Q: The target is a bacterial DUF3168 domain-containing protein, with this sequence: MNPKLAKWETRLHKLVREIDHHLENRYGDVWPLHPSRPKRGAAANPQYDGLFRVTAAFSAGYGSHLGPGYIVQIEIVTLSKVPADIREKIEQEAVDMLRAGLPEAFPGRELSVERDGPVFKIFGDLSID

The starting design is a 63-residue minibinder: SEIERRIRQLQGRMFALSVEQDQLKAQVKANPGAIDKAERIEEIARMLFLIFFEIMKLKRKLQ

Folding the sequences together gives this model.
Amino acid sequence: MNPKLAKWETRLHKLVREIDHHLENRYGDVWPLHPSRPKRGAAANPQYDGLFRVTAAFSAGYGSHLGPGYIVQIEIVTLSKVPADIREKIEQEAVDMLRAGLPEAFPGRELSVERDGPVFKIFGDLSID
Amino acid sequence: SEIERRIRQLQGRMFALSVEQDQLKAQVKANPGAIDKAERIEEIARMLFLIFFEIMKLKRKLQ
């Protein structure tokens, strides 16, 4: 593993966990948890429990005009219908936190966060040379 | 060239992994308790980044 890549992913995953923690604290009781989803705190990795699943994972970008980058997804894990305007408000709150944290996760890099269909993408200067 | 053949091989592997990852994402959406599948999604993401990086290195050698 490239040491710089390992540091970037560690810091990015820390930022994603901070966003998840924030959303769980603020909105975690608003909708019923999907019956198959472990309750908050039940899993070792907070990505796997609670009302929110906040992830960031590299994607090759097939079918995307933004190309390769980290896909960021904010999923509300419920069978309830979530109104689109409320979903968008929550997503924007998460994206604002993401943009504010990127300089620490990827020091000295020119990166953008934009919507890419149903998800958001971190893209731009991801070279490790 | 051999470098170009290697790039095509890696691109093919990256595409196949992306298809598997998309299928797993659909399965996890249907069953949010499928932690083993969610873990595989993350494993594939790491593999995809490493392959992408190798392709960029090889393309630099062609220039």

A: All structures and binding outcomes here are computed predictions, not experimental measurements.

Q: What happens with E42F/R46Y, both in the binder's second helix?

A: The candidate is predicted to bind about as well as the start. Binder Phe42 keeps the contact that Glu42 makes with target Gln47 and adds target Thr55 and Ala57. Binder Tyr46 rests against target Met1, giving up the salt bridge from Arg46 to target Glu9. Added packing may offset the lost charge pair, but the two effects cannot be separated. The start remains the template, meaning the best design so far, on which each candidate is built.

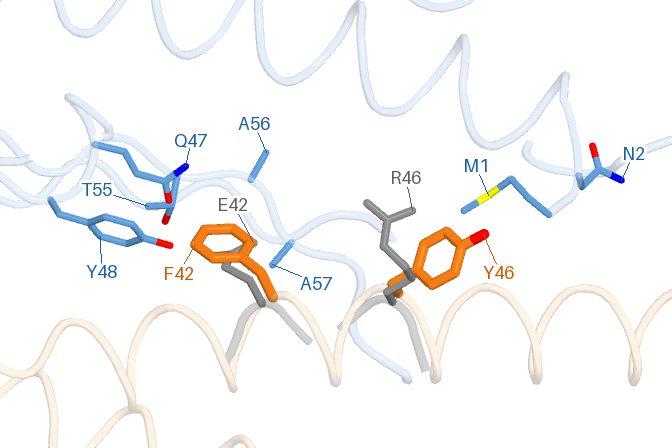
E42F/R46Y, with old side chains in gray, new ones in orange and target residues, including Met1, Gln47, Thr55 and Ala57, in blue. These views use one predicted model apiece and draw its polar contacts as dashes; the discussion ignores those that don't recur across predictions.

Q: What about A30I, in the first helix?

A: The modelled interaction is essentially unchanged. Binder Ala30 only grazes target His34, and so does isoleucine, so the extra hydrophobic bulk apparently finds nothing to cover. The swap is not kept.

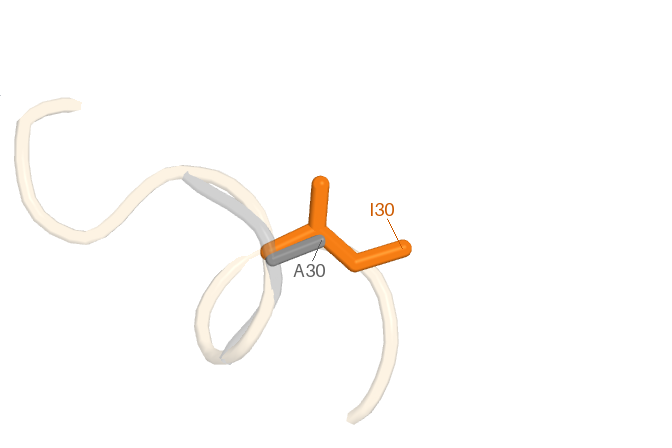
A30I on the binder, with no target residue near enough to be drawn.

Q: How does A30V/F49R fare, with a swap in each helix?

A: By the score, it is level with the template, which stays. Binder Val30 remains at the fringe of target His34. Binder Phe49 lies against target Leu5 and Phe58, and Arg49 keeps both contacts while also touching target Leu126 and hydrogen bonding to its backbone. Arginine's long stem can stand in for some ring packing, and the new bond may compensate for bringing a charge among nonpolar residues.

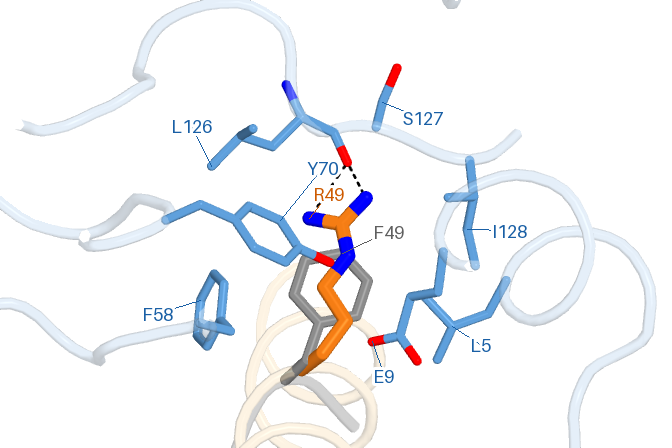
F49R among target residues including Leu5, Phe58 and Leu126.

Q: What does E39F do in the second helix?

A: Predicted binding hardly moves, and the swap is set aside. Binder Glu39 leans on target Tyr48, whereas phenylalanine only brushes it. Elsewhere, binder Phe49 picks up target Trp8. Placing one aromatic ring near another does not ensure that they stack.

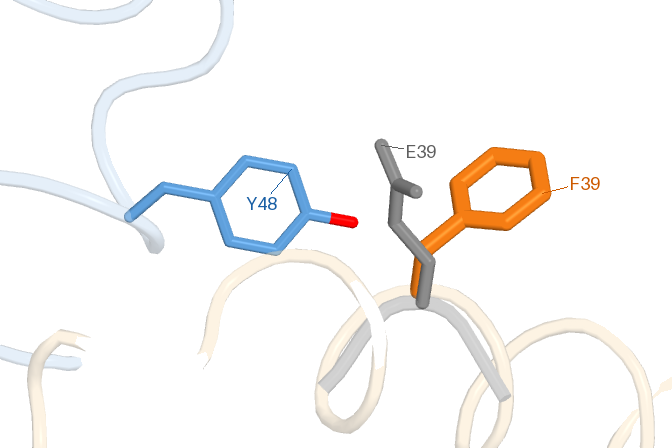
E39F beside target Tyr48.

Q: And E39R, at the same position?

A: This candidate is neither a better nor a poorer predicted binder, so the template stands. Binder Arg39 sits against target Tyr48, as glutamate does. Since reversing the charge makes little difference, this contact probably does not depend on charge.

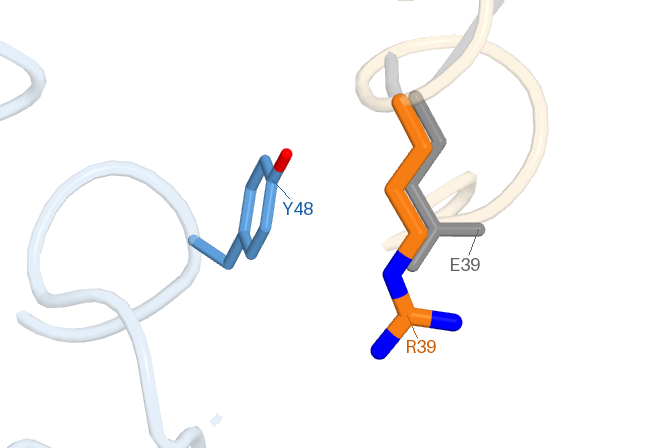
E39R next to target Tyr48.

Q: What comes of F49W, in the second helix?

A: The modelled interaction gets weaker. Binder Trp49 retains target Leu5 and Phe58, reaches target Trp8 and Ile128, and hydrogen bonds to target Tyr70. Meanwhile, binder Phe15 loses its contact with target Tyr62. The larger ring may shift how the binder sits, gaining local contacts at a cost elsewhere. The template keeps Phe49.

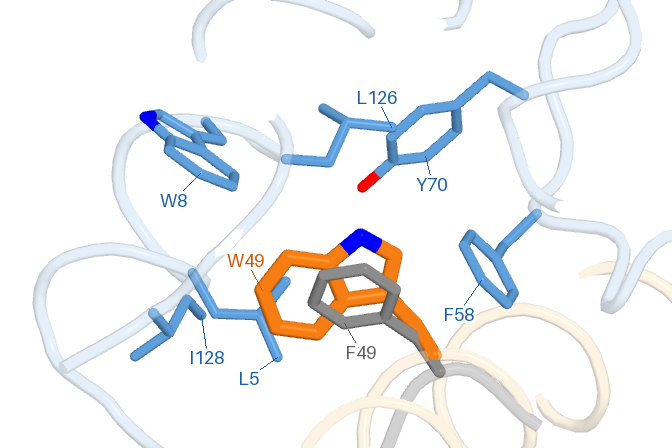
F49W with target Leu5, Trp8, Phe58, Tyr70, Leu126 and Ile128.

Q: How does F49G compare with the template?

A: It is predicted to bind worse and is dropped. No reliable bound arrangement emerges, so its contacts cannot be described. Glycine removes the ring that meets target Leu5 and Phe58, and it also tends to destabilize helices. Either could contribute.

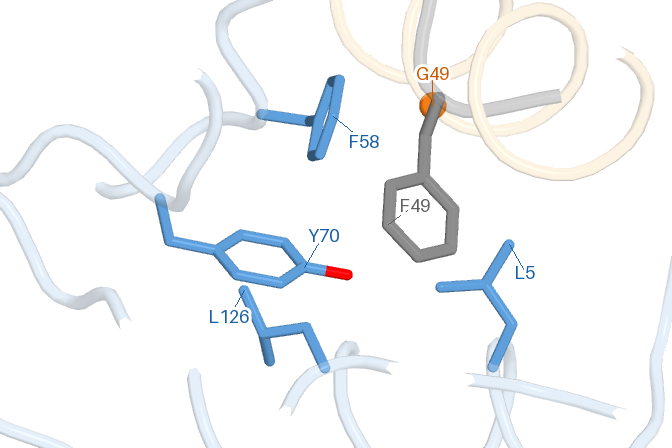
F49G with target Leu5, Phe58, Tyr70 and Leu126.

Q: What is the outcome for M14V/E39Y, which alters both helices?

A: The pair is inferior by the score. In the template, binder Met14 contacts target Ala60 and binder Glu39 contacts target Tyr48, but the candidate's placement is too uncertain to say what replaces these. Valine is shorter than methionine and less suited to a helix, which is one possible cause, though the tyrosine cannot be ruled out. Neither swap is retained.

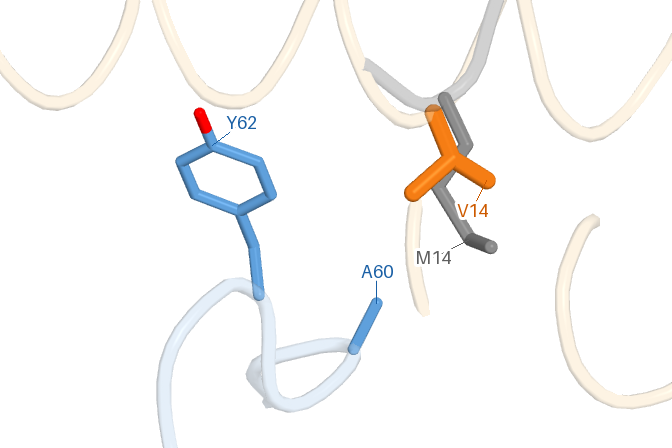
M14V near target Ala60 and Tyr62.

Q: And M14I/R60Y, again with a swap in each helix?

A: This makes a poorer predicted binder, with no trustworthy placement on the target, so the template is unchanged. Isoleucine puts a stiff, branched side chain where binder Met14 meets target Ala60. Tyrosine cannot reproduce the salt bridge from binder Arg60 to target Asp129. Both candidates that replace Met14 fall behind, hinting that its flexible chain is useful, but neither isolates that swap.

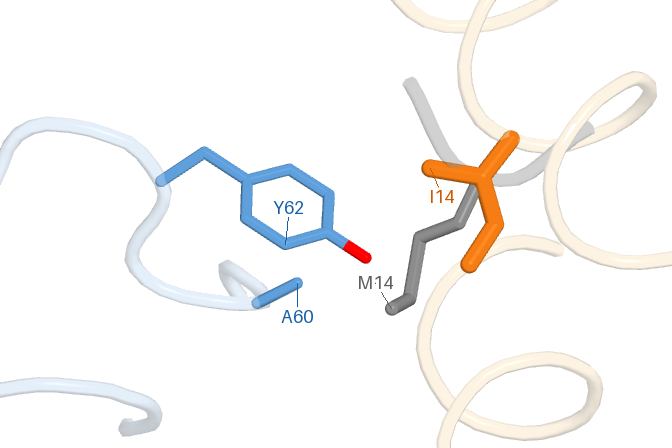
M14I alongside target Ala60 and Tyr62.

Q: Where does F15K/A38Q, in the first and second helices, rank?

A: It roughly ties with the template and is not carried forward. Binder Phe15 rests on target Tyr62, which Lys15 only skims, while binder Gln38 touches target Tyr48 as Ala38 does. Either the ring at binder position 15 contributes little or the glutamine makes up for its loss.

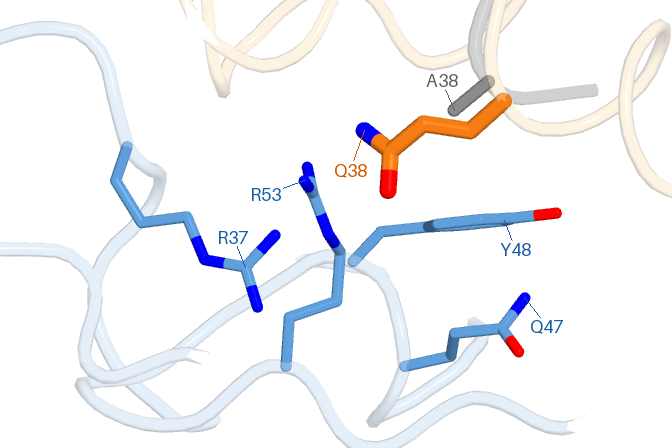
A38Q with target Arg37, Gln47, Tyr48 and Arg53.

Q: What happens with L48Y, in the binder's second helix?

A: The candidate is predicted to bind far worse. Binder Leu48 makes only slight contact with target Phe58, and with tyrosine there the complex cannot be modelled with confidence. The contacts do not explain so large a drop, though the space may be too tight for a rigid ring with a polar tip. Leucine stays.

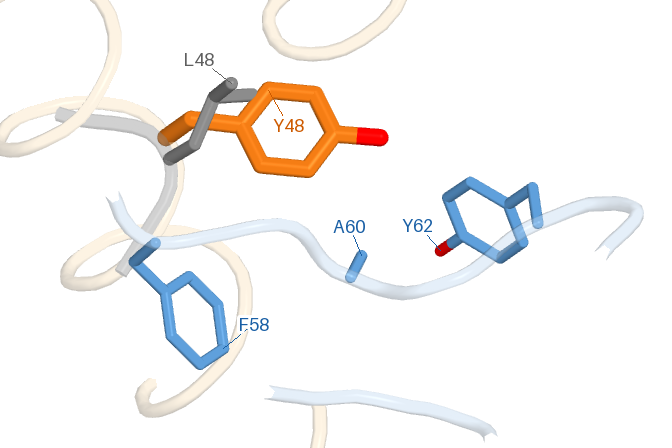
The binder's L48Y swap near target Phe58, Ala60 and Tyr62.

Q: What about G33S, in the loop between the helices?

A: The modelled interaction holds steady. Binder Gly33 forms a backbone-to-backbone hydrogen bond with target Ser36, and serine preserves it while adding some packing against the same residue. A main-chain bond needs no particular side chain, which may explain the tolerance. The template keeps glycine.

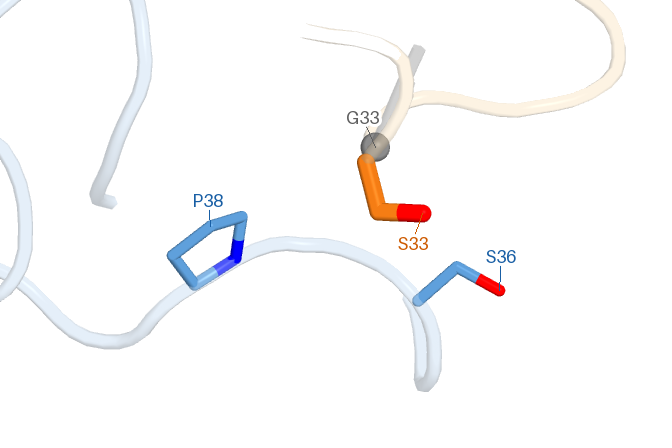
G33S beside target Ser36 and Pro38.

Q: How does F49H, in the second helix, turn out?

A: The modelled interaction gets much stronger, and this candidate becomes the template. Binder His49 keeps target Leu5 and Phe58 and adds target Trp8, Tyr70 and Ile128. It hydrogen bonds both to target Tyr70 and to the backbone of target Leu126.

Elsewhere, binder Gln21 gains a hydrogen bond to the backbone of target Phe58, binder Ala45 meets that same residue, and binder Arg46 reaches target Leu5. The salt bridge from binder Arg60 to target Asp129 is lost.

The likely reason for the gain is that this largely hydrophobic pocket also holds polar partners, and histidine's compact ring, with its two nitrogens, can serve both. Phenylalanine and glycine offer no side-chain hydrogen bonds, while the larger arginine and tryptophan each bond to just one of those partners.

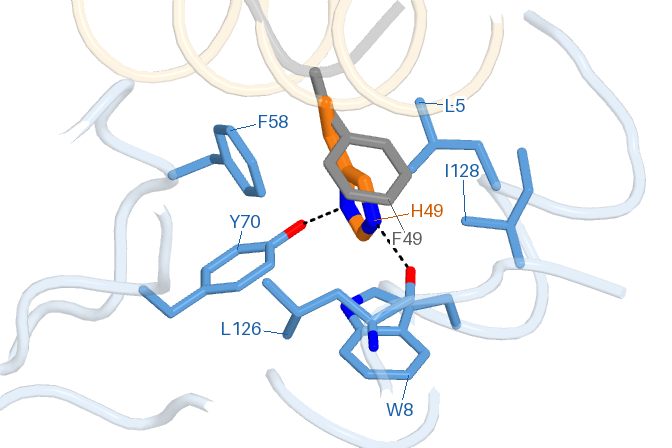
F49H amid target Leu5, Trp8, Phe58, Tyr70, Leu126 and Ile128.

Q: With His49 in the template, what does E42Q do in the same helix?

A: It is superior by the score, so Gln42 joins His49 in the template. Binder Glu42 makes only glancing contacts here, with target His13, Gln47, Tyr48, Thr55, Ala56 and Ala57, and glutamine brushes the same set except Thr55. Those contacts do not account for the gain. Possibly a neutral amide is easier to shield from water than a carboxylate without a salt bridge.

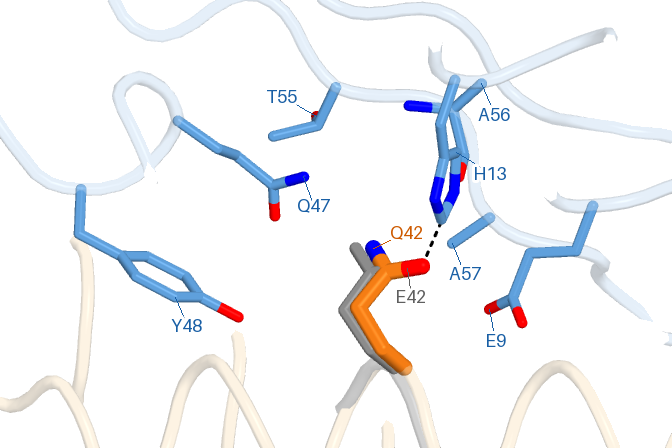
E42Q among target residues including His13, Gln47, Tyr48, Ala56 and Ala57.

Q: What is the effect of N31T, in the binder's loop?

A: Predicted binding is much the same, and the swap is left out. Binder Asn31 lightly touches target Ser36, while threonine has no consistent partner on the target. That light touch appears dispensable.

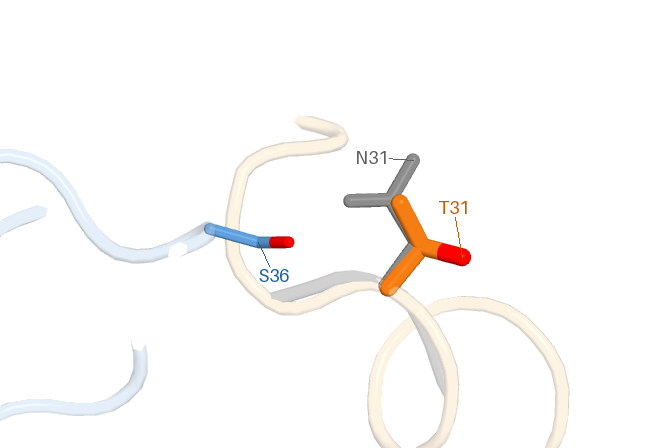
N31T with target Ser36.

Q: How does K25Y/F52W do, with a swap in each helix?

A: It is a better predicted binder, and both swaps enter the template. Binder Lys25 scarcely reaches target Ile71, whereas Tyr25 settles against Gln73 on a target strand. Binder Trp52 contacts target Phe58, Pro68 and Leu126, just as Phe52 does in the preceding template. Binder Gln42 also gains a hydrogen bond to the backbone of target Ala56. Tyrosine may cover the strand better, and tryptophan may fill its hydrophobic patch more fully, but the credit belongs to the pair.

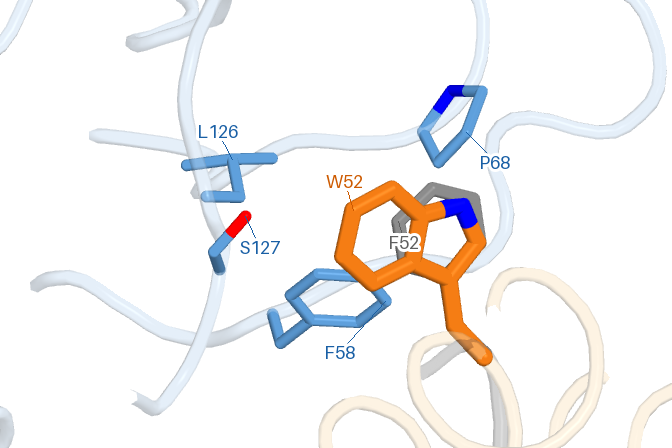
F52W with target Phe58, Pro68, Leu126 and Ser127.

Q: And N31L, in the loop?

A: The candidate is about equal by the score, so the template keeps Asn31. Leucine gives up the faint contact with target Ser36 and finds no steady replacement. As with threonine, this suggests that the side chain here matters little to the interface.

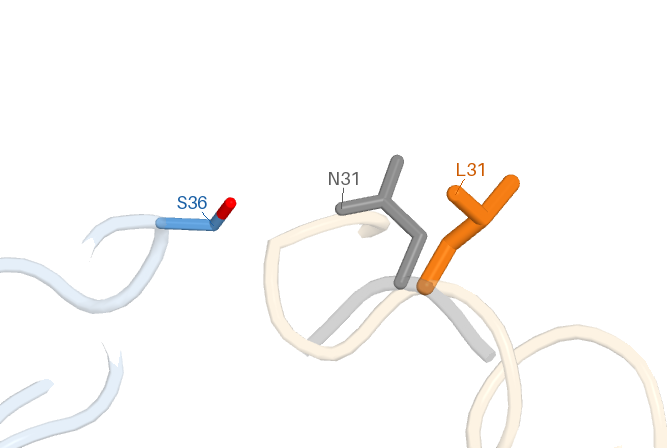
N31L with target Ser36.

Q: Which design ranks best overall?

A: The one carrying K25Y/E42Q/F49H/F52W. It is predicted to bind far better than the start, and its interface is modelled with confidence. Its sequence is: SEIERRIRQLQGRMFALSVEQDQLYAQVKANPGAIDKAERIQEIARMLHLIWFEIMKLKRKLQ

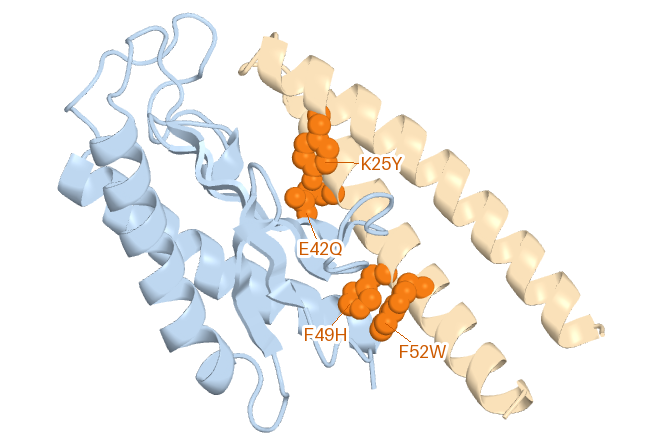
The whole final complex, with the target in pale blue, the binder in pale orange and side chains that differ from the start as orange spheres.

Q: What does this target want from a binder?

A: Above all, the predictions favor histidine at binder position 49: a compact ring that fits among target Leu5, Trp8, Phe58 and Ile128 while hydrogen bonding to target Tyr70 and the Leu126 backbone. They also prefer neutral glutamine to glutamate at binder position 42 and, as a pair, tyrosine at 25 and tryptophan at 52.

Around these, binder Ala45, Leu48 and Trp52 supply nonpolar packing against target Phe58, whose backbone bonds to binder Gln21. Binder Arg46 pairs with target Glu9, and binder Phe53 covers target Ser127 through Asp129. Further along the interface, binder Met14, Phe15 and Ser18 meet the target loop bearing Ala60 and Tyr62. Binder Pro32 and Gly33 engage the loop around target Ser36, and binder Ile35 lies against target Tyr48.

The predictions disfavor tyrosine at binder position 48 most sharply, and also glycine or tryptophan at 49. Branched replacements for binder Met14 look risky, though that evidence comes only from paired swaps. The swaps at binder positions 30, 31 and 33, and the single swaps at 39, change little. Predicted binding gains most from matching both the size and the hydrogen-bonding partners of the pocket around binder position 49.